A binder for exoenzyme S synthesis protein B of Pseudomonas faced a surface of mixed chemistry. On the target's strands, aromatic and aliphatic side chains lay beside a lysine, an arginine and a glutamate, with loops bordering the site. The problem was to cover the nonpolar patches while giving the charged groups partners in place of water.

The target sequence was: MRRAATCALVASALLGCVSQPAAPEHTLDLTGTVSSRLVLTQAAYVRVRVYEVSQGQPRQVATSDYRVSALPLGVQFKVPATKDRQWLIKSELAWSQAGSVQARGWQQGVPGQAVHLQLSPLTCYPNCRINRPQ

The starting design, a helical minibinder of 83 residues, was: MSRRELYAELEEFADEFEINIRAGAEPEAGGPLFQLISRTRDPSLEEEARELARRYPGSPDGDEAFTEAIDRFRERVLAALAA

Computed backbone of the complex, before any changes:
Amino acid sequence: MRRAATCALVASALLGCVSQPAAPEHTLDLTGTVSSRLVLTQAAYVRVRVYEVSQGQPRQVATSDYRVSALPLGVQFKVPATKDRQWLIKSELAWSQAGSVQARGWQQGVPGQAVHLQLSPLTCYPNCRINRPQ
Amino acid sequence: MSRRELYAELEEFADEFEINIRAGAEPEAGGPLFQLISRTRDPSLEEEARELARRYPGSPDGDEAFTEAIDRFRERVLAALAA
């Protein structure tokens, strides 16, 4: 004789309350590329940040870091799938992981469309410095 | 405040200024970038910041042109603070 009722009790004791991130109710893959007219002559670090914008208030919802020797770079993020919100995406390029930004670009994201981030050099490229000692 | 710290503050405040504009927020006149600009005593820099904020919503120039305008503005503020 089998007693199936015993197994159900264990699952409820745990527990889901303690450990879960808020379950994302619905997400999308946001995909795209980071490109530039620049020709990289050395390895670069590209950071991409995704901001969700609600009533003019940006909030970072994703970030990825890449070490690359060439562009274009393919990128992918999971973002909340709400049709009343916009995404704002920033890409930055530097010569080291904590280095000064050398190039950057922005793109508004639309649900269901790939994003195309175009990096433009800063005026100090390729020698930008966060700290500019006298 | 050291010159290095001043440049780092400008970069931080200019980045926040740009992200708020691109998100559709109106920059506060008393916000940290404007406070930094006021130290230059150059009212044309404050007016340029306000013009940048007006320009982005509905701008036909696209994101690259606005990014370049922000970069040129940063360099002008840096030069004024260094003087």
């Amino acid at each position: 004789m089998r007693r199936a009722a015993t197994c159900a009790l264990v699952a409820s004791a745990l527990l889901g309350c303690v450990s879960q991130p808020a379950a994302p109710e619905h997400t999308l893959d946001l995909t795209g590329t980071v490109s530039s007219r620049l020709v990289l002559t050395q390895a670069a670090y590209v950071r991409v940040r995704v901001y969700e914008v609600s009533q003019g208030q940006p909030r970072q919802v994703a970030t990825s870091d890449y070490r690359v020797s060439a562009l274009p770079l393919g990128v992918q993020f999971k973002v909340p799938a709400t049709k009343d919100r916009q995404w704002l995406i920033k890409s930055e390029l530097a010569w080291s992981q904590a280095g000064s930004v050398q190039a950057r670009g922005w793109q508004q994201g639309v649900p269901g469309q790939a994003v195309h981030l175009q990096l433009s050099p800063l005026t100090c490229y390729p020698n930008c410095r966060i700290n500019r000692p006298q | 405040m050291s010159r290095r710290e001043l440049y780092a503050e400008l970069e931080e405040f200019a980045d926040e200024f740009e992200i708020n504009i691109r998100a559709g927020a109106e920059p506060e006149a008393g916000g940290p970038l404007f406070q930094l600009i006021s130290r230059t005593r150059d009212p044309s820099l404050e007016e340029e910041a306000r013009e940048l904020a007006r320009r982005y919503p509905g701008s036909p120039d696209g994101d690259e042109a606005f990014t370049e305008a922000i970069d040129r503005f940063r360099e002008r503020v840096l030069a004024a603070l260094a003087a």

All structures and effects on binding described here were computational judgments, and none was measured.

At the start, the binder's first helix laid Ile19, Arg22 and Ala23 across a patch formed by the target's Tyr51, Val53, Pro58, Leu88 and Trp106. Binder Asp15 paired with target Lys90, while binder Glu18 and, from the fourth helix, Asp71 paired with target Arg104. Each mutant was made from the best design so far and compared with it.

The first mutant, Tyr7Phe/Thr67Ser, altered a first-helix tyrosine resting on the target's Arg132 and a fourth-helix threonine resting on its Arg104. Predicted affinity rose, and both swaps were carried forward. Phe7 lay against target Ile130, Ser67 made a backbone hydrogen bond with Arg104, and binder Arg74 no longer sat near the like charge of that arginine. A ring without a hydroxyl may have suited the nonpolar isoleucine, though neither swap was tested alone.

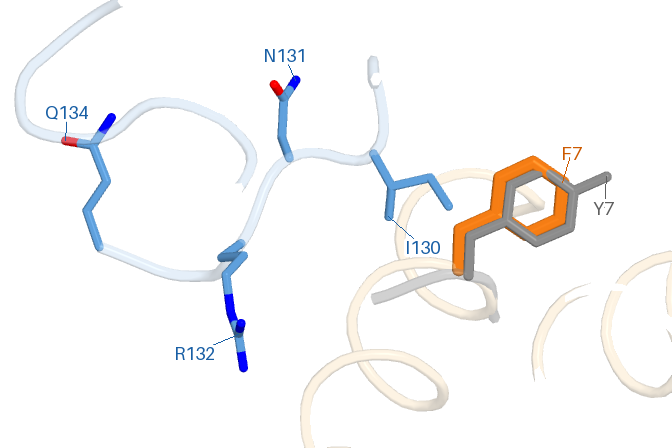
Tyr7Phe is shown near the target's Ile130, Asn131 and Arg132, with the old side chain gray, the new one orange and target residues blue. Only one of the repeated predictions is pictured each time, with dashes for its possible hydrogen bonds; the text counts only contacts that most of the models share.

Asp63Lys/Glu75Met replaced two acids on the fourth helix that only grazed the target's Trp106 and Thr123, respectively. Bearing these swaps, the binder was predicted to bind far less strongly, and the mutant was discarded. No reliable pose emerged. Losing negative charge near a site with several basic residues might have hurt, but such faint contacts did not explain so large a loss.

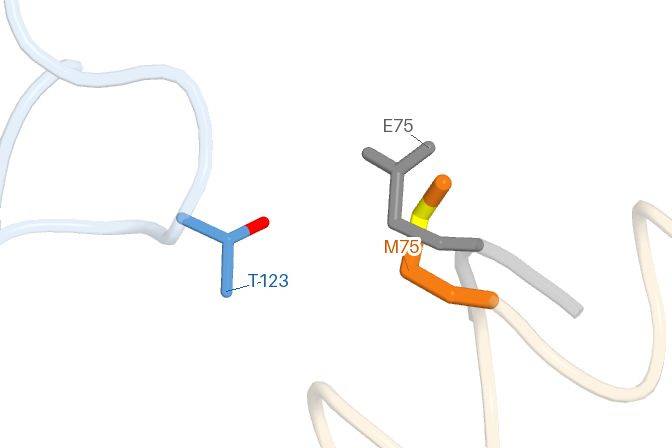
Glu75Met is shown with the target's Thr123.

In Glu18Met/Ser67Arg, the outgoing glutamate had formed a salt bridge with target Arg104 and had both hydrogen-bonded to and leaned on target Trp106; the serine had also bonded to Arg104. Under these swaps, computed affinity moved sharply downward, and they were dropped. The model could not place the binder with confidence. Taking a counterion from Arg104 while setting another positive charge beside it was a likely cause.

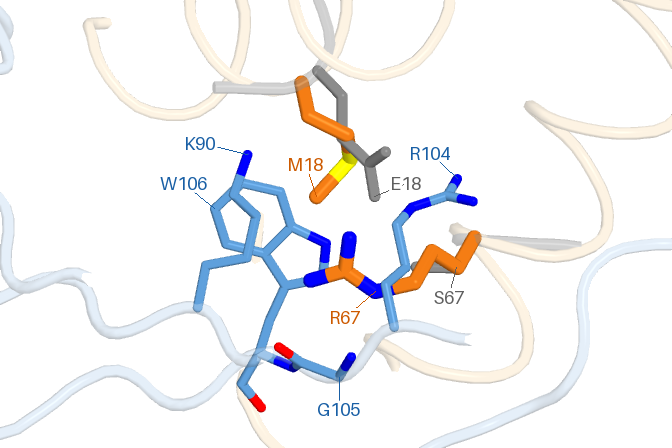
Glu18Met and Ser67Arg, overlaid on the earlier pose, appear with the target's Lys90, Arg104 and Trp106.

Asn20Gln/Glu75Tyr changed two peripheral residues, which brushed the target's Pro58 and Thr123, respectively. For this mutant, predicted affinity fell, so neither swap was kept. Gln20 found no lasting partner, and Tyr75 only skimmed target Cys124, Arg129 and Pro133. The larger side chains apparently buried little extra surface.

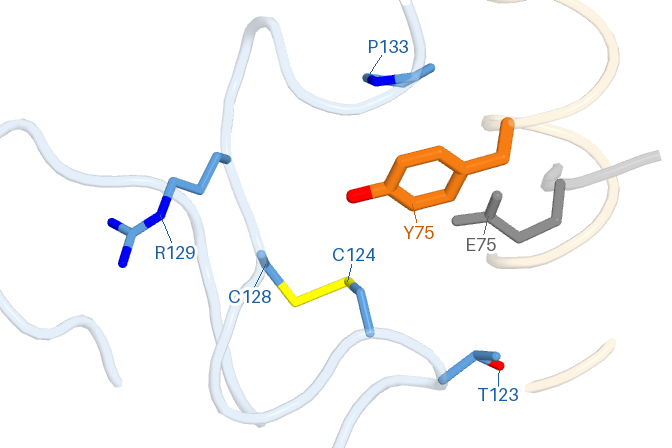
Glu75Tyr is shown among the target's Thr123, Cys124, Arg129 and Pro133.

Ile19Leu/Ala23Tyr addressed the nonpolar patch, where the isoleucine sat against target Tyr51, Pro58 and Trp106 and the alanine against Val53 and Pro58. With these swaps, the binder was expected to bind much less strongly and was set aside. Its placement became uncertain. A rigid ring may have been too bulky where a methyl group had fitted, although leucine's different branching could also have contributed.

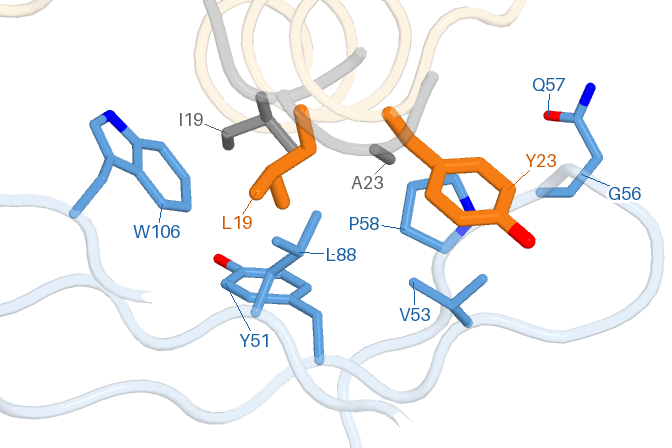
Ile19Leu and Ala23Tyr are shown with the target's Tyr51, Val53, Pro58 and Trp106.

Glu11Ile/Asp71Phe removed a first-helix glutamate in faint contact with target Ile130 and Arg132, and the aspartate that paired with Arg104 and touched Leu122. Modelled affinity moved steeply downward, and the mutant was rejected. Ile11 rested on Arg132 and Phe71 still met Leu122, but the salt bridge from position 71 was gone. Nonpolar contact seemed a poor substitute for that charge pair.

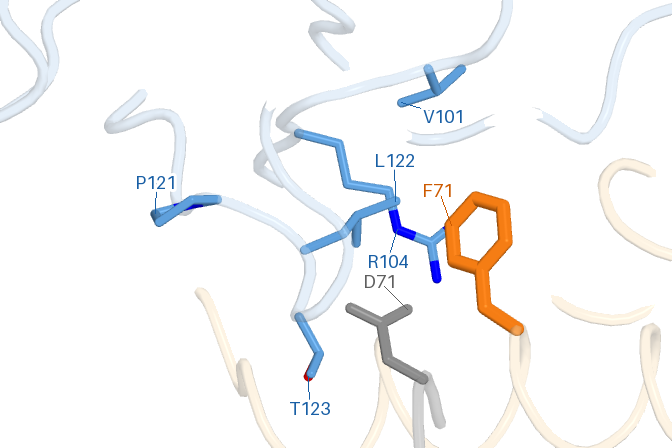
Asp71Phe is shown with the target's Val101, Arg104 and Leu122.

Ala25Phe/Asp71Phe combined the same swap of the Arg104-bound aspartate with one at a loop alanine just within reach of target Gly56 and Gln57. Predicted affinity fell a long way, and this pair was also left behind. The binder shifted, with Phe25 against target Val53, Gln55 and Gly56, and Phe71 against Leu122 and Ile130. Two large losses sharing Asp71Phe pointed to the missing carboxylate or the added bulk, without isolating either.

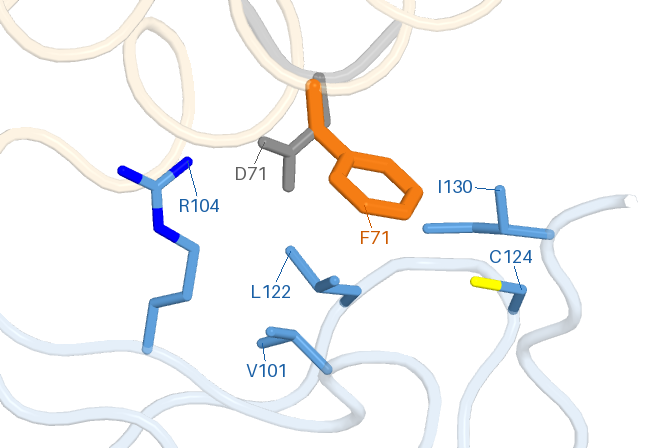
Asp71Phe appears with the target's Arg104, Leu122 and Ile130, the old binder overlaid on the new pose.

Asp15Glu/Arg22Trp altered two first-helix residues. The aspartate bridged target Lys90 and Arg132 while lying near Glu92; the arginine covered Leu88 and Trp106 and made a backbone hydrogen bond with Gln108. So modified, the binder was predicted to bind far less strongly and was not retained. No dependable pose was found. A longer acid may have fitted badly among the mixed charges, or a stiff indole may have failed where a flexible chain had lain.

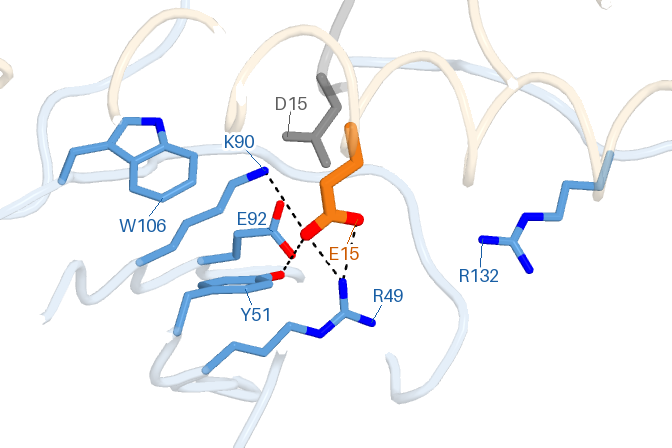
Asp15Glu is shown among the target's Lys90, Glu92 and Arg132.

Ala23Gln/Asp71Glu enlarged the alanine on target Val53 and Pro58 and lengthened the acid beside Arg104 and Leu122. Under these swaps, computed affinity scarcely moved, and the best design so far stood. In a shifted pose, Gln23 made only glancing contacts, while Glu71 paired with both Arg104 and Lys90, at the price of approaching target Glu92. Beside the phenylalanine mutants, this suggested that charge mattered more than exact length at position 71.

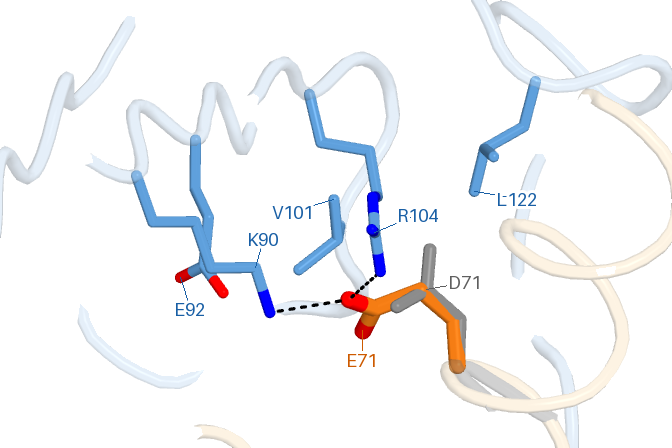
Asp71Glu appears with the target's Lys90, Glu92 and Arg104, the old binder overlaid on the new pose.

Glu11Asp/Ile19Val shortened both the acid that brushed target Ile130 and Arg132 and the isoleucine seated on Tyr51, Pro58 and Trp106. For this mutant, predicted affinity rose, making it the best design so far. Val19 kept the same partners, and Asp11 still grazed Ile130. Elsewhere, binder Gly62 gained a backbone-to-backbone hydrogen bond with target Trp106, and binder Asp61 bonded to the backbone of Gln108. The smaller side chains may have let the binder settle closer, though their shares could not be separated.

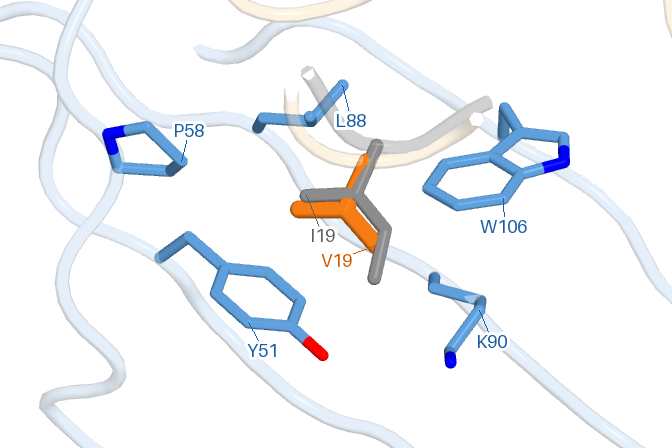
Ile19Val is shown with the target's Tyr51, Pro58 and Trp106.

Arg22Leu/Ile70Val exchanged the arginine lying on target Leu88 and Trp106 and trimmed a fourth-helix isoleucine at the fringe of Arg104. Bearing these swaps, the binder was expected to bind much less strongly, and both were abandoned. Leu22 touched the same pair, Val70 made no regular contact, and the backbone bond from Gly62 disappeared. Arginine's reach, or its charge beside an aromatic ring, may have offered something that neither leucine nor tryptophan could.

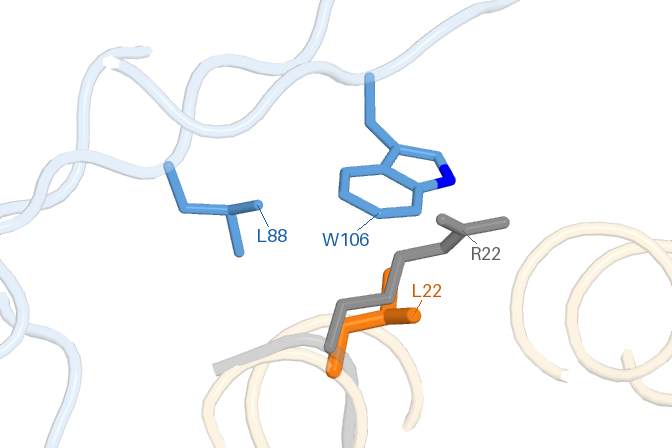
Arg22Leu is shown with the target's Leu88 and Trp106.

Asn20Leu/Glu75Lys replaced an asparagine that skimmed target Gly56 and Pro58 and reversed the charge of a glutamate now paired with Arg132. Modelled affinity hardly moved, and the swaps were not adopted. The pose changed: Leu20 settled on target Val53, Gln57 and Pro58, Lys75 had no stable partner, and binder Glu18 lost its salt bridge to Arg104. New nonpolar contact perhaps offset the lost charge pairs.

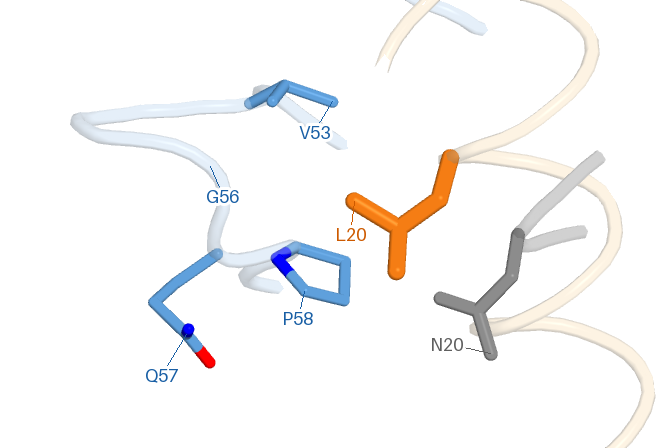
Asn20Leu is shown with the target's Val53, Gln57 and Pro58.

Ala14Leu/Leu36Ile changed residues on the first and second helices, neither of which was in sustained contact with the target. Predicted affinity rose, and this mutant became the best design so far. The new side chains also stayed clear of the target, but binder Ala8 now touched target Asn131, Asp11 hydrogen-bonded to that residue's backbone, and Asp15 rested on Arg132. Altered packing within the binder may have presented the first helix better to this loop.

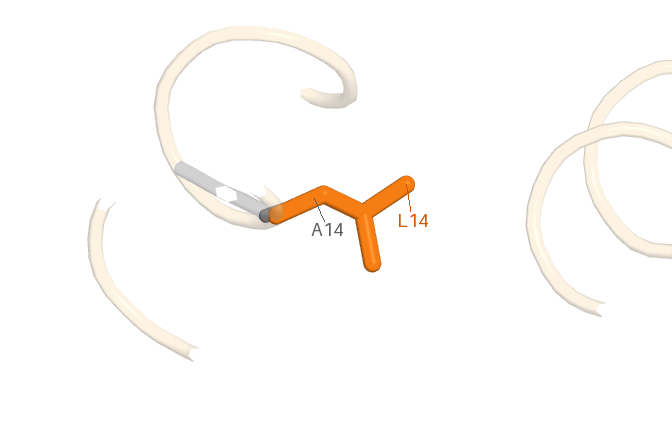
Ala14Leu is shown, with no target residue near enough to be drawn.

Asn20Thr/Arg74Ala altered the asparagine at the edge of target Pro58 and a fourth-helix arginine that now bonded to the backbone of Arg129 and leaned on Ile130. With these swaps, the binder was predicted to bind less strongly and was passed over. Both new residues made only light contacts, the pose shifted, and Ala8 and Asp11 lost the contacts they had just gained with Asn131. The long arginine had probably helped secure this target loop.

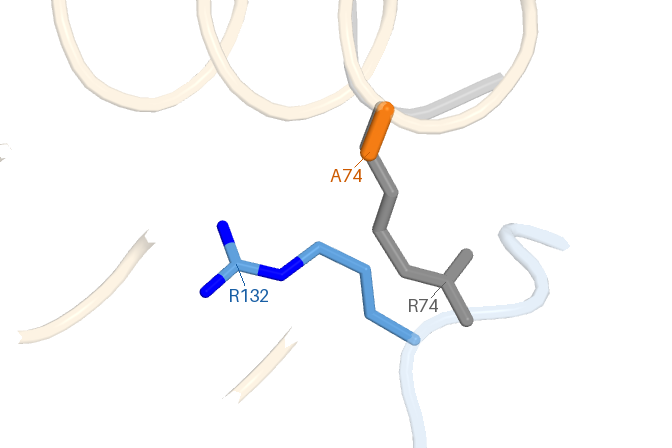
Arg74Ala appears with the target's Arg132, the old binder overlaid on the new pose.

Phe7Leu/Arg74Val replaced the ring now resting on target Asn131 along with the same arginine at Arg129 and Ile130. Computed affinity moved far downward, and the mutant was discarded. Leu7 only brushed Ile130, Val74 had no consistent partner, and the backbone bond from Asp11 to Asn131 was lost again. Shortening two side chains that faced the same loop plausibly loosened it from both sides.

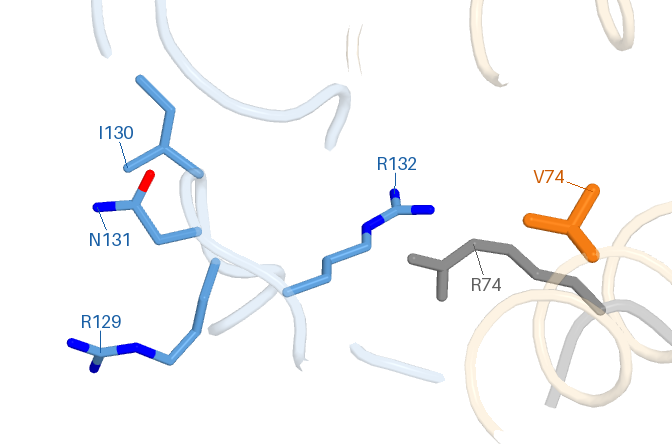
Arg74Val is shown with the target's Arg129, Ile130, Asn131 and Arg132.

Phe7Tyr/Val19Ala restored the hydroxyl to the ring on target Asn131 and shrank the valine on Tyr51, Pro58 and Trp106. For this mutant, predicted affinity fell, and neither swap was kept. Ala19 retained those partners, but the binder shifted and Tyr7 lay on Ile130 and Pro133. Binder Asp11 and Arg74 ended up near like charges, the target's Glu92 and Lys90. Alanine may have underfilled the patch, though the tyrosine could equally have been responsible.

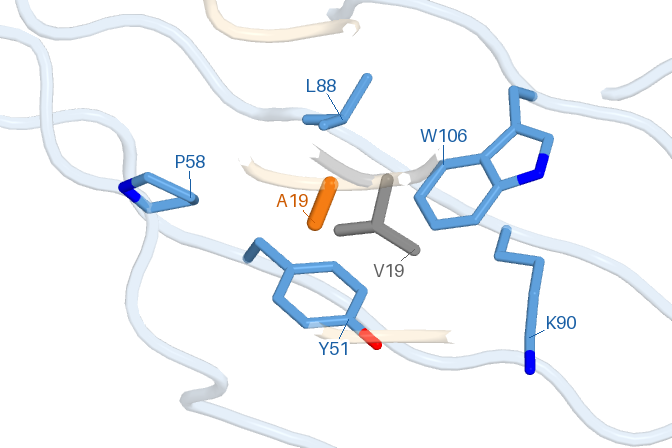
Val19Ala is shown with the target's Tyr51, Pro58 and Trp106.

The best design overall carried Tyr7Phe/Glu11Asp/Ala14Leu/Ile19Val/Leu36Ile/Thr67Ser. It was predicted to bind far more strongly than the starting design, through a confidently modelled interface.

Its sequence was: MSRRELFAELDEFLDEFEVNIRAGAEPEAGGPLFQIISRTRDPSLEEEARELARRYPGSPDGDEAFSEAIDRFRERVLAALAA

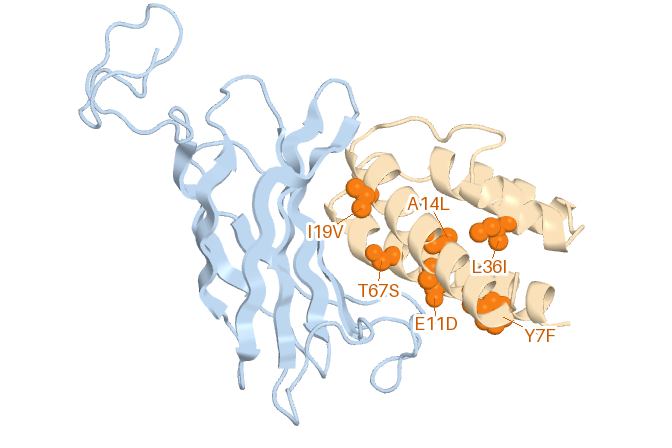
The final complex shows the target in pale blue and the binder in pale orange, with side chains that differ from the start as orange spheres.

With every swap tested in a pair, the predictions favored a pattern more firmly than any single residue. On the target's nonpolar patch, they favored a compact branched side chain at binder position 19, with valine in the best design, alongside alanine at 23 and arginine at 22 over Leu88 and Trp106. They favored acids at binder positions 18 and 71 for the target's Arg104, with a small serine nearby at 67, and aspartate at 15 for Lys90 and Arg132. The target loop from Arg129 to Arg132 was best served by binder Phe7, Asp11 and Arg74, which combined packing with hydrogen bonds to its backbone. Binder Leu14 and Ile36 appeared to help indirectly.

The predictions counselled against aromatic bulk at binder positions 22, 23 and 71, against removing the acids around target Arg104 or crowding it with positive charge, and against shortening binder Arg22 or Arg74. Overall, they favored modest adjustments of shape that left the central charge pairs intact.